Q: A phenylalanine on a helix of the target, GL22392, lies amid the site this nanobody covers, with a glutamate and an arginine nearby.

The target sequence is: MDNFQVPKVVNRHVLQAIYYFSEQNLLDYVPLSTIKLEVMFSMRNVNPVHDLEAVIESSVKNLTLIGVLKEAISASYEKEYALQLKPAISS

The starting nanobody is: QVQLVESGGGLVQAGGSLRLSCAASRSEFIIVAAGWYRQAPGKQRELVADISPSGRTNYADSVKGRFTIARDNAKNTAYLQMNSLKPEDTAVYYCNALLVFYGARYLWGQGTQVTVSS

Backbone model:
């Protein structure tokens, strides 16, 4: 596992949350608090992840470091994340 | 201290409609996501429909096209509109909602009976 502290399933749900929220709300950046709520919802019936909120924080940091996400700070000083590149249509 | 309250269940003839409601007992707790589950006697509880904080909806195959889940933020209430009801829809329906007030938590409602007669 490339990141011992962040399961692949959490990364997938984080990316899905950012994609769906930004598309439905026409916003590029999604607040971290909103990402947490969406992932808590989507993972509610998955095997429990210890300290899921902290794992989500690590996920967004790691995905930003590798260039999948970009980070900004909102007017309320909350961290926000956007996809660096939107998924292309693939076969 | 806070409870989810379901309403709108009852007895209805096949082909009829019902609307279930799910609200928090205290207005400080904001519903940001919800799901409706149902359980018939001797059966396992199953997801019927849910709505995410971003507004994404999901439905069980058995109810697609007949049921609609919605969230009314002004009333702080989640709804399940059930149309074209069938006897197979007979069950106790439970609301499970994600509530926010200085943190996020899931709560379950006590359940409301829906009975569809042929």
């Amino acid at each position: 596992m490339d990141n011992f502290q962040v399961p692949k399933v959490v990364n997938r749900h984080v990316l899905q949350a950012i994609y769906y929220f930004s598309e439905q709300n026409l916003l590029d950046y999604v607040p971290l608090s909103t990402i947490k709520l969406e992932v808590m919802f989507s993972m509610r019936n998955v095997n429990p992840v210890h300290d899921l909120e902290a794992v989500i924080e690590s996920s967004v940091k790691n995905l930003t470091l590798i260039g999948v996400l970009k980070e900004a700070i909102s007017a309320s000083y909350e961290k926000e994340y956007a996809l660096q590149l939107k998924p292309a249509i693939s076969s | 201290q806070v409870q989810l309250v379901e309403s709108g269940g009852g007895l209805v003839q096949a082909g009829g409609s019902l609307r279930l409601s799910c609200a928090a007992s205290r207005s400080e707790f904001i519903i940001v996501a919800a799901g409706w589950y149902r359980q018939a006697p001797g059966k396992q509880r199953e997801l019927v429909a849910d709505i995410s904080p971003s507004g994404r909806t999901n439905y069980a195959d058995s109810v697609k096209g007949r049921f609609t889940i919605a969230r009314d933020n002004a009333k702080n209430t989640a709804y399940l509109q059930m149309n074209s009801l069938k006897p197979e829809d007979t069950a106790v329906y439970y609301c499970n909602a994600l509530l926010v007030f200085y943190g996020a938590r899931y709560l379950w409602g006590q359940g409301t009976q829906v009975t569809v007669s042929s």

What kind of evidence is there?

A: Every structure and outcome is a computer prediction, and none is measured. All mutations are in the nanobody, numbered sequentially along its chain. Each candidate is compared with the parent sequence, the best design so far.

Q: What does D50I do in CDR2?

A: It is predicted to bind far worse. D50 lies against the target's F41 and forms a salt bridge with its R44. Isoleucine cannot pair with that charge, which may be why no reliable binding mode emerges.

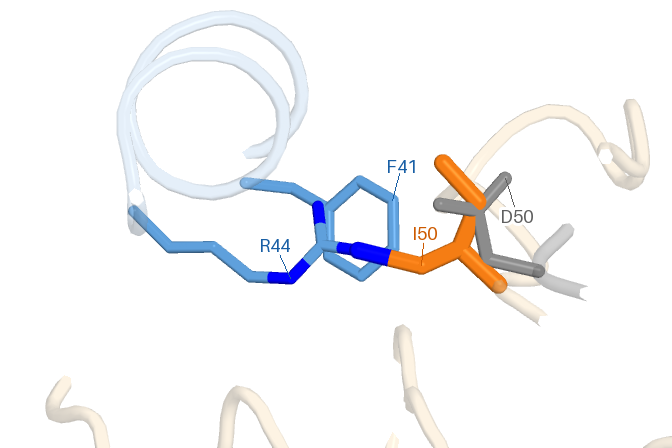
D50I beside target F41 and R44, with the old side chain gray, the new one orange and target residues blue. The close-ups each come from a single predicted structure, whose polar contacts are dashed; the text counts only contacts that most of the models share.

Q: And A34E, in CDR1?

A: Predicted affinity is about the same, so the parent sequence stays. Either side chain only grazes target F41. Elsewhere, the nanobody's S52 loses its hydrogen bond to target E38 and its V100 leaves target L37, at no evident cost.

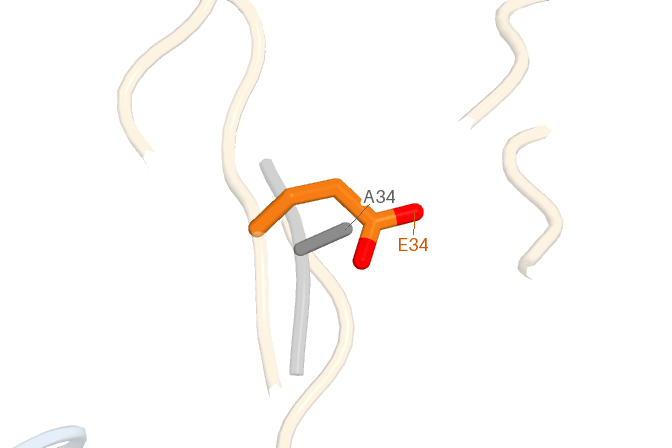
A34E, with no target residue close enough to draw.

Q: How does A104G fare in CDR3?

A: It is expected to reduce affinity. A104 rests on target M40, and the glycine candidate has no dependable pose. Removing the methyl group probably costs that contact and may loosen the loop.

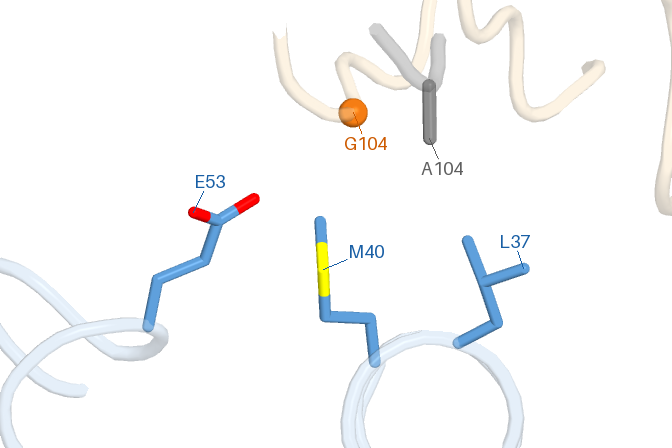
A104G with target L37, M40 and E53.

Q: What about S52A, in CDR2?

A: This candidate is predicted to bind better and becomes the parent sequence. Alanine gives up serine's hydrogen bond to target E38 but stays against F41. A nonpolar group seems to suit that ring's neighborhood better than a hydroxyl.

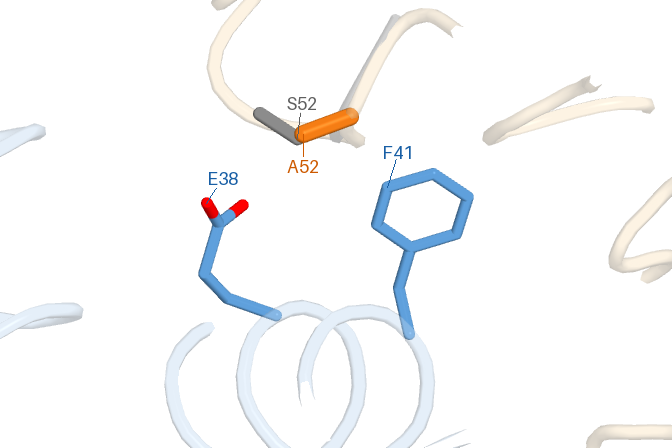
S52A with target E38 and F41.

Q: What comes of F101H/Y102G/Y106Q in CDR3?

A: Together they are expected to enhance affinity, and all three carry forward. Positions 101 and 102 make no lasting target contact before or after. Y106 hydrogen-bonds to the backbone of target M40 and F41 and lies against R44, whereas glutamine only brushes them. The contacts don't explain the gain, and no single mutation can be credited.

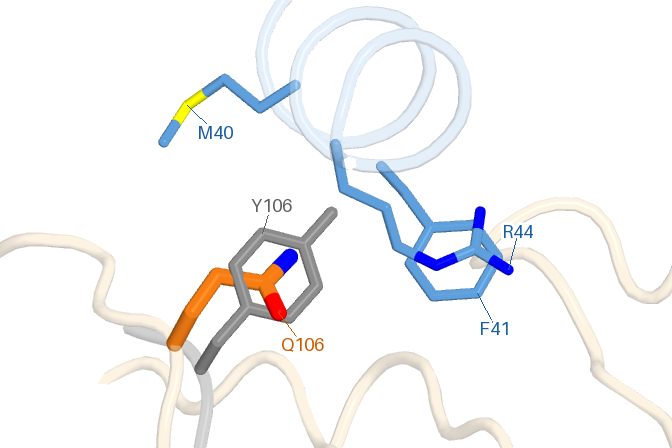
Y106Q with target M40, F41 and R44.

Q: And A52D/S54Y/L98F, across CDR2 and CDR3?

A: The combination is predicted to bind far worse, with no credible pose. In the parent sequence, A52 touches target F41, S54 hydrogen-bonds to E38, and L98 covers L37 and F41. A new negative charge near E38 or crowding by two rings could be responsible, but this candidate cannot separate them.

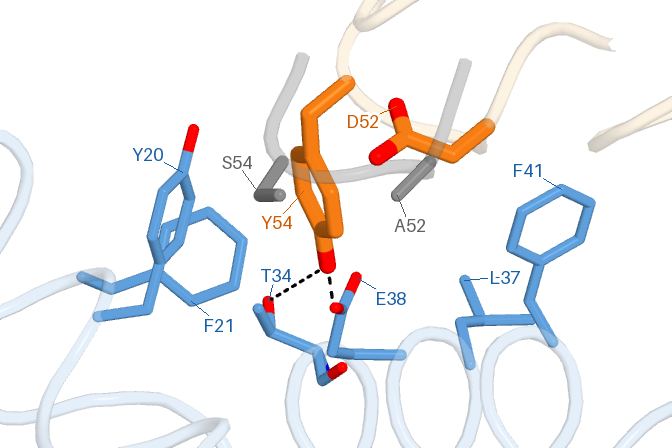
S54Y and A52D with target Y20, F21, T34, L37, E38 and F41.

Q: What does S54N do?

A: A drop in affinity is expected. Serine nestles against target Y20 and F21 and makes both backbone and side-chain hydrogen bonds with E38. Asparagine keeps all of these, so the contacts give no clear reason, though its larger size may fit less comfortably.

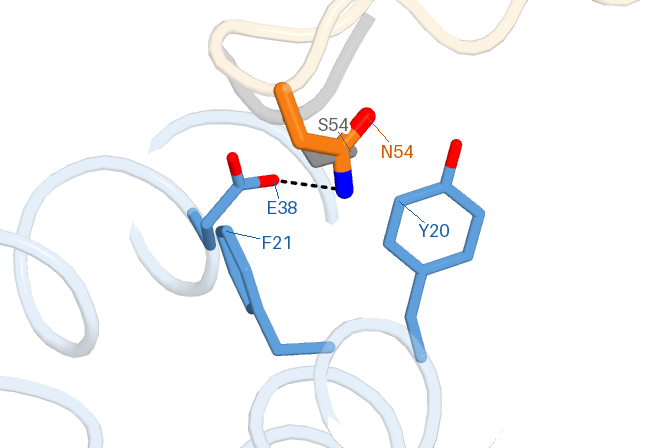
S54N with target Y20, F21 and E38.

Q: And S54T?

A: Threonine is predicted to bind far worse. It touches target Y20 and E38 but loses F21 and the hydrogen bonds, although the nanobody's V32 gains contact with L37. Its branching methyl plausibly disturbs the geometry that serine allows.

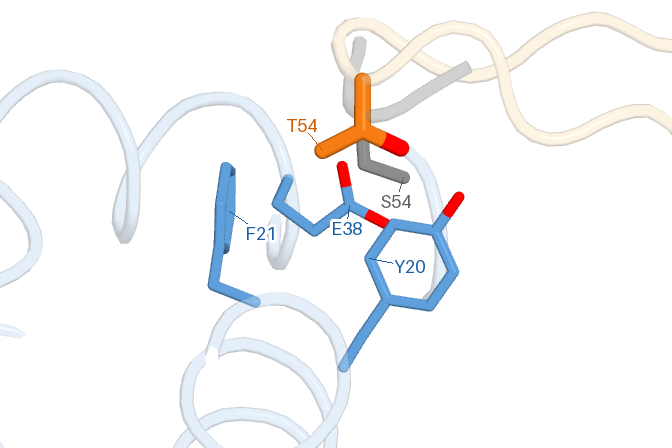
S54T with target Y20, F21 and E38.

Q: How about I51V, also in CDR2?

A: Expected affinity is essentially unchanged, and I51 stays. Both side chains make only glancing contact with target F41, so trimming one carbon alters little at the interface.

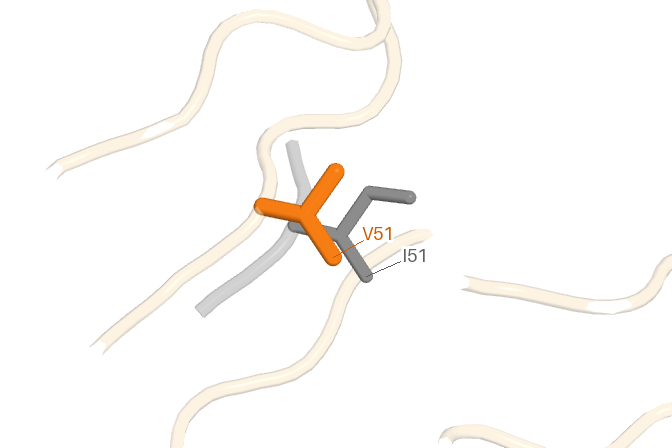
I51V, with no target residue near enough to show.

Q: What does S54Y do alone?

A: It is predicted to bind worse. Tyrosine keeps target F21 and the backbone hydrogen bond to E38, but loses Y20 and the side-chain bond. The nanobody's V32 gains contact with L37 and its Q106 bonds to the M40 backbone, without making up the difference. Size alone doesn't order the results at 54, since threonine fares worse than tyrosine.

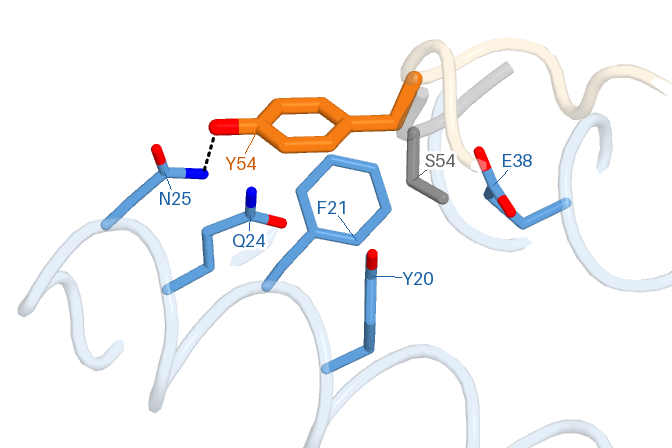
S54Y with target Y20, F21, Q24, N25 and E38.

Q: What happens with A33L in CDR1?

A: It is expected to reduce affinity sharply. A33 sits directly against target F41, and leucine yields no trustworthy pose. There is probably too little room for it.

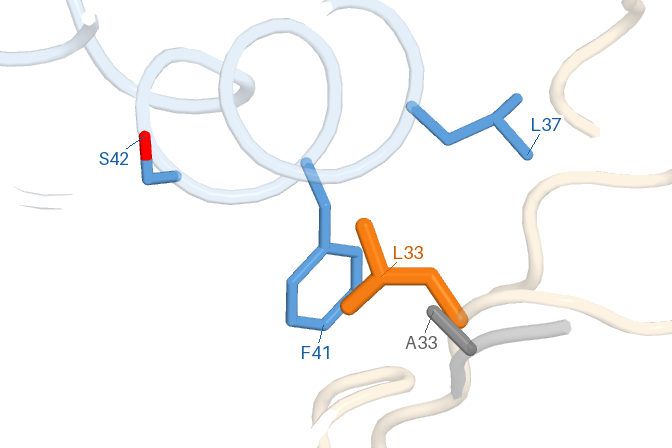
A33L laid onto the parent sequence's pose, with target L37, F41 and S42.

Q: And D50G/I51S/S54E?

A: This candidate is predicted to bind far worse and finds no settled pose. It removes the salt bridge to target R44, makes the marginal position 51 polar, and replaces a hydrogen-bond partner of E38 with a like charge. Any of these could contribute.

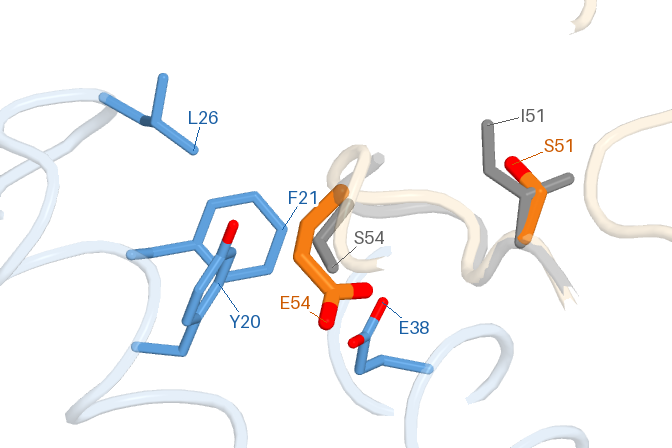
S54E and I51S laid onto the parent sequence's pose, with target Y20, F21, L26 and E38.

Q: How does A33W fare?

A: A large loss of affinity is expected. Alanine's close contact with target F41 gives way to no convincing arrangement, as with leucine. Both results suggest that the target's ring needs the space a small residue leaves.

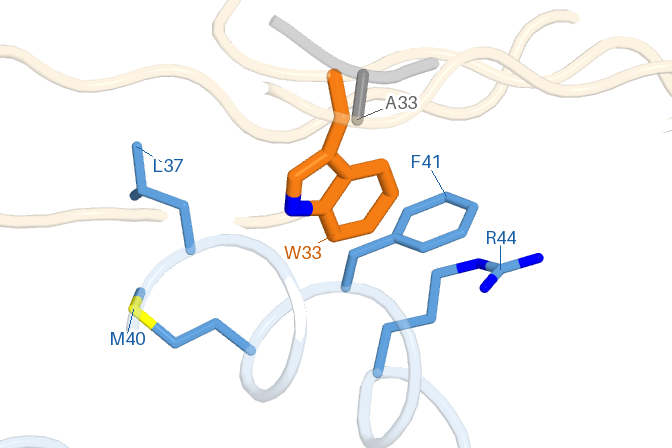
A33W with target L37, M40, F41 and R44.

Q: What about I51P?

A: It is predicted to bind far worse, with no reliable pose. I51 hardly meets target F41, so lost contact is an unlikely cause. Proline, unlike valine, removes a backbone hydrogen-bond donor and may distort the strand carrying the nanobody's D50 and A52.

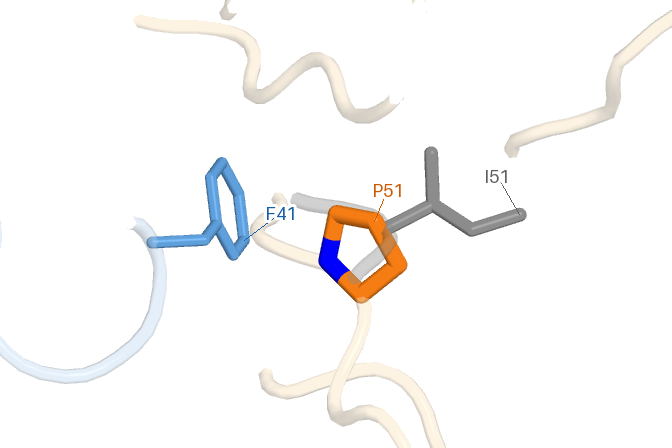
I51P laid onto the parent sequence's pose, with target F41.

Q: And R56M, in CDR2?

A: It is predicted to bind about as well, so R56 is retained. Methionine loses the salt bridge to target E38, keeps Y20 and adds Q24, while the nanobody's S54 gains a backbone hydrogen bond with N25. Either the bridge is worth little or the new contacts offset it.

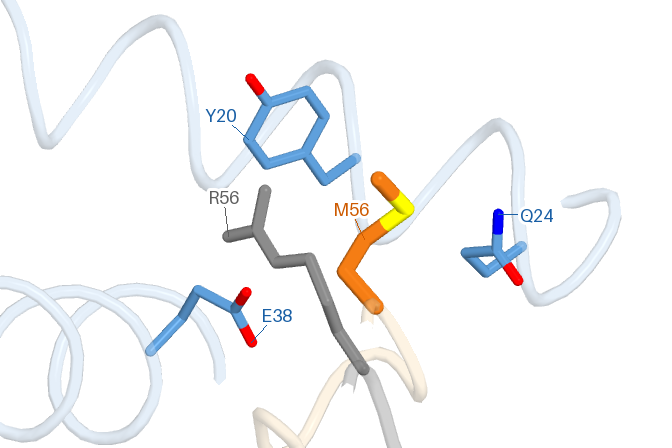
R56M with target Y20, Q24 and E38.

Q: What does Q106F do?

A: It is expected to enhance affinity and joins the parent sequence. Glutamine only skims target M40, F41 and R44, while phenylalanine settles against F41 and R44. An aromatic ring is a natural partner for both another ring and arginine's flat, charged end, which probably explains the gain over glutamine.

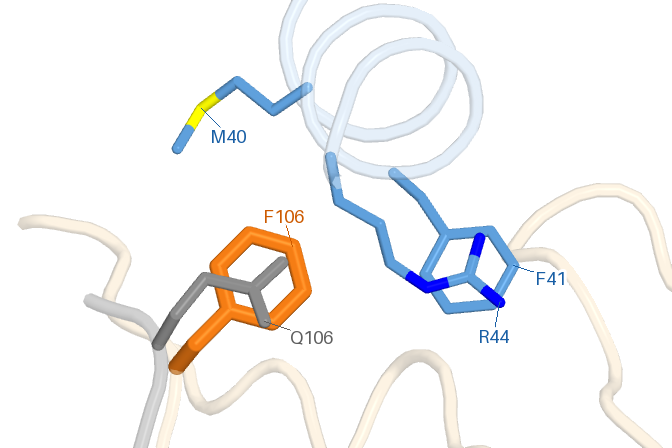
Q106F with target M40, F41 and R44.

Q: How about L98G in CDR3?

A: Glycine is predicted to bind far worse. L98's contact with target L37 disappears, as do those of the nanobody's V100 with L37, A104 with M40 and F106 with R44. The leucine appears to brace the loop as well as cover hydrophobic surface.

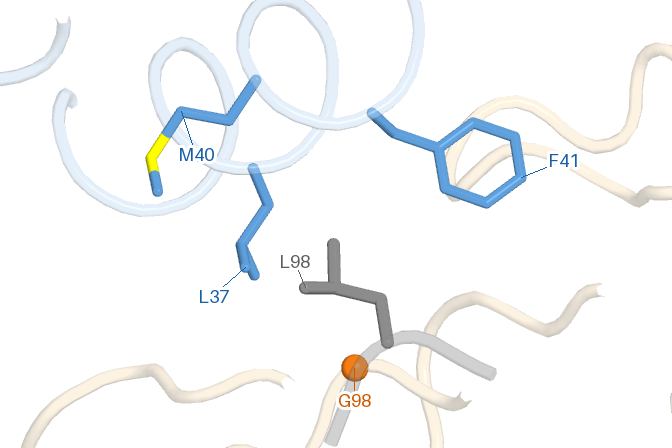
L98G with target L37, M40 and F41.

Q: And A52W?

A: The candidate is predicted to bind better and becomes the parent sequence. Alanine touches only target F41, whereas tryptophan spreads over E38, F41 and S42. The nanobody's S54 also picks up Y20, and its L98 picks up M40 and F41. The broad ring presumably buries surface that alanine leaves open.

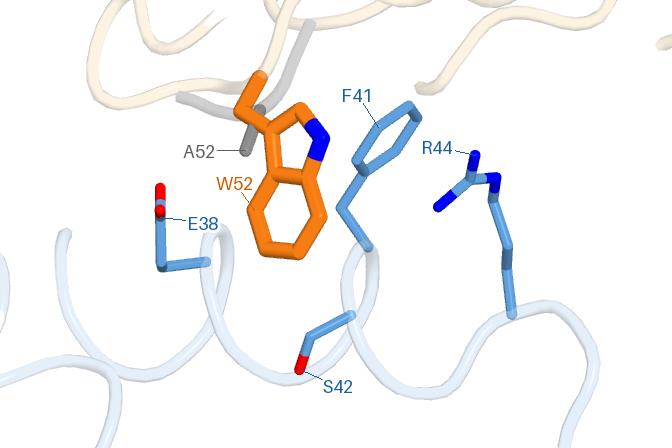
A52W with target E38, F41, S42 and R44.

Q: Which design comes out best overall?

A: The one carrying S52W/F101H/Y102G/Y106F relative to the start. It is predicted to bind far better than the starting nanobody, with a confidently modelled interface.

Its sequence is: QVQLVESGGGLVQAGGSLRLSCAASRSEFIIVAAGWYRQAPGKQRELVADIWPSGRTNYADSVKGRFTIARDNAKNTAYLQMNSLKPEDTAVYYCNALLVHGGARFLWGQGTQVTVSS

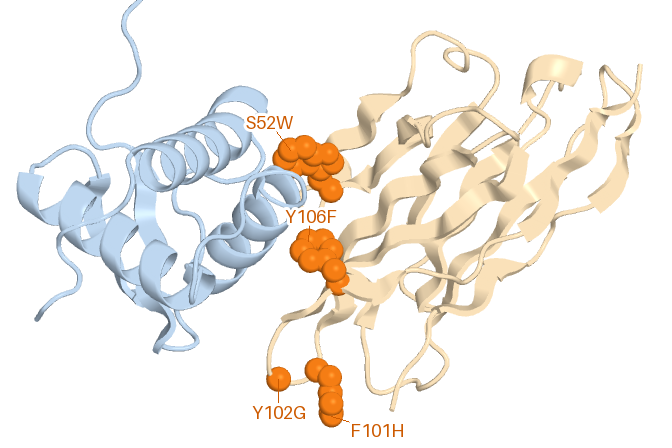
The final complex, with the target pale blue, the nanobody pale orange and side chains that differ from the start as orange spheres.

Q: What does this target want from a binder?

A: The predictions favor enclosing the target's F41 and neighboring L37 and M40 with nonpolar side chains of the right size. In the nanobody, that means a small alanine at 33, tryptophan at 52, leucine at 98, alanine at 104 and phenylalanine at 106, with V32, P53 and V100 also covering L37.

At the edges, they favor aspartate at 50 to pair with target R44, which also accepts the nanobody's framework Y37 as a hydrogen-bond partner, and serine at 54 to bond with target E38 beside Y20 and F21. The nanobody tolerates glutamate at 34, valine at 51 and methionine at 56.

They argue against bulk at 33, losing the charge at 50, proline at 51, glycine at 98 or 104, and even close relatives of serine at 54.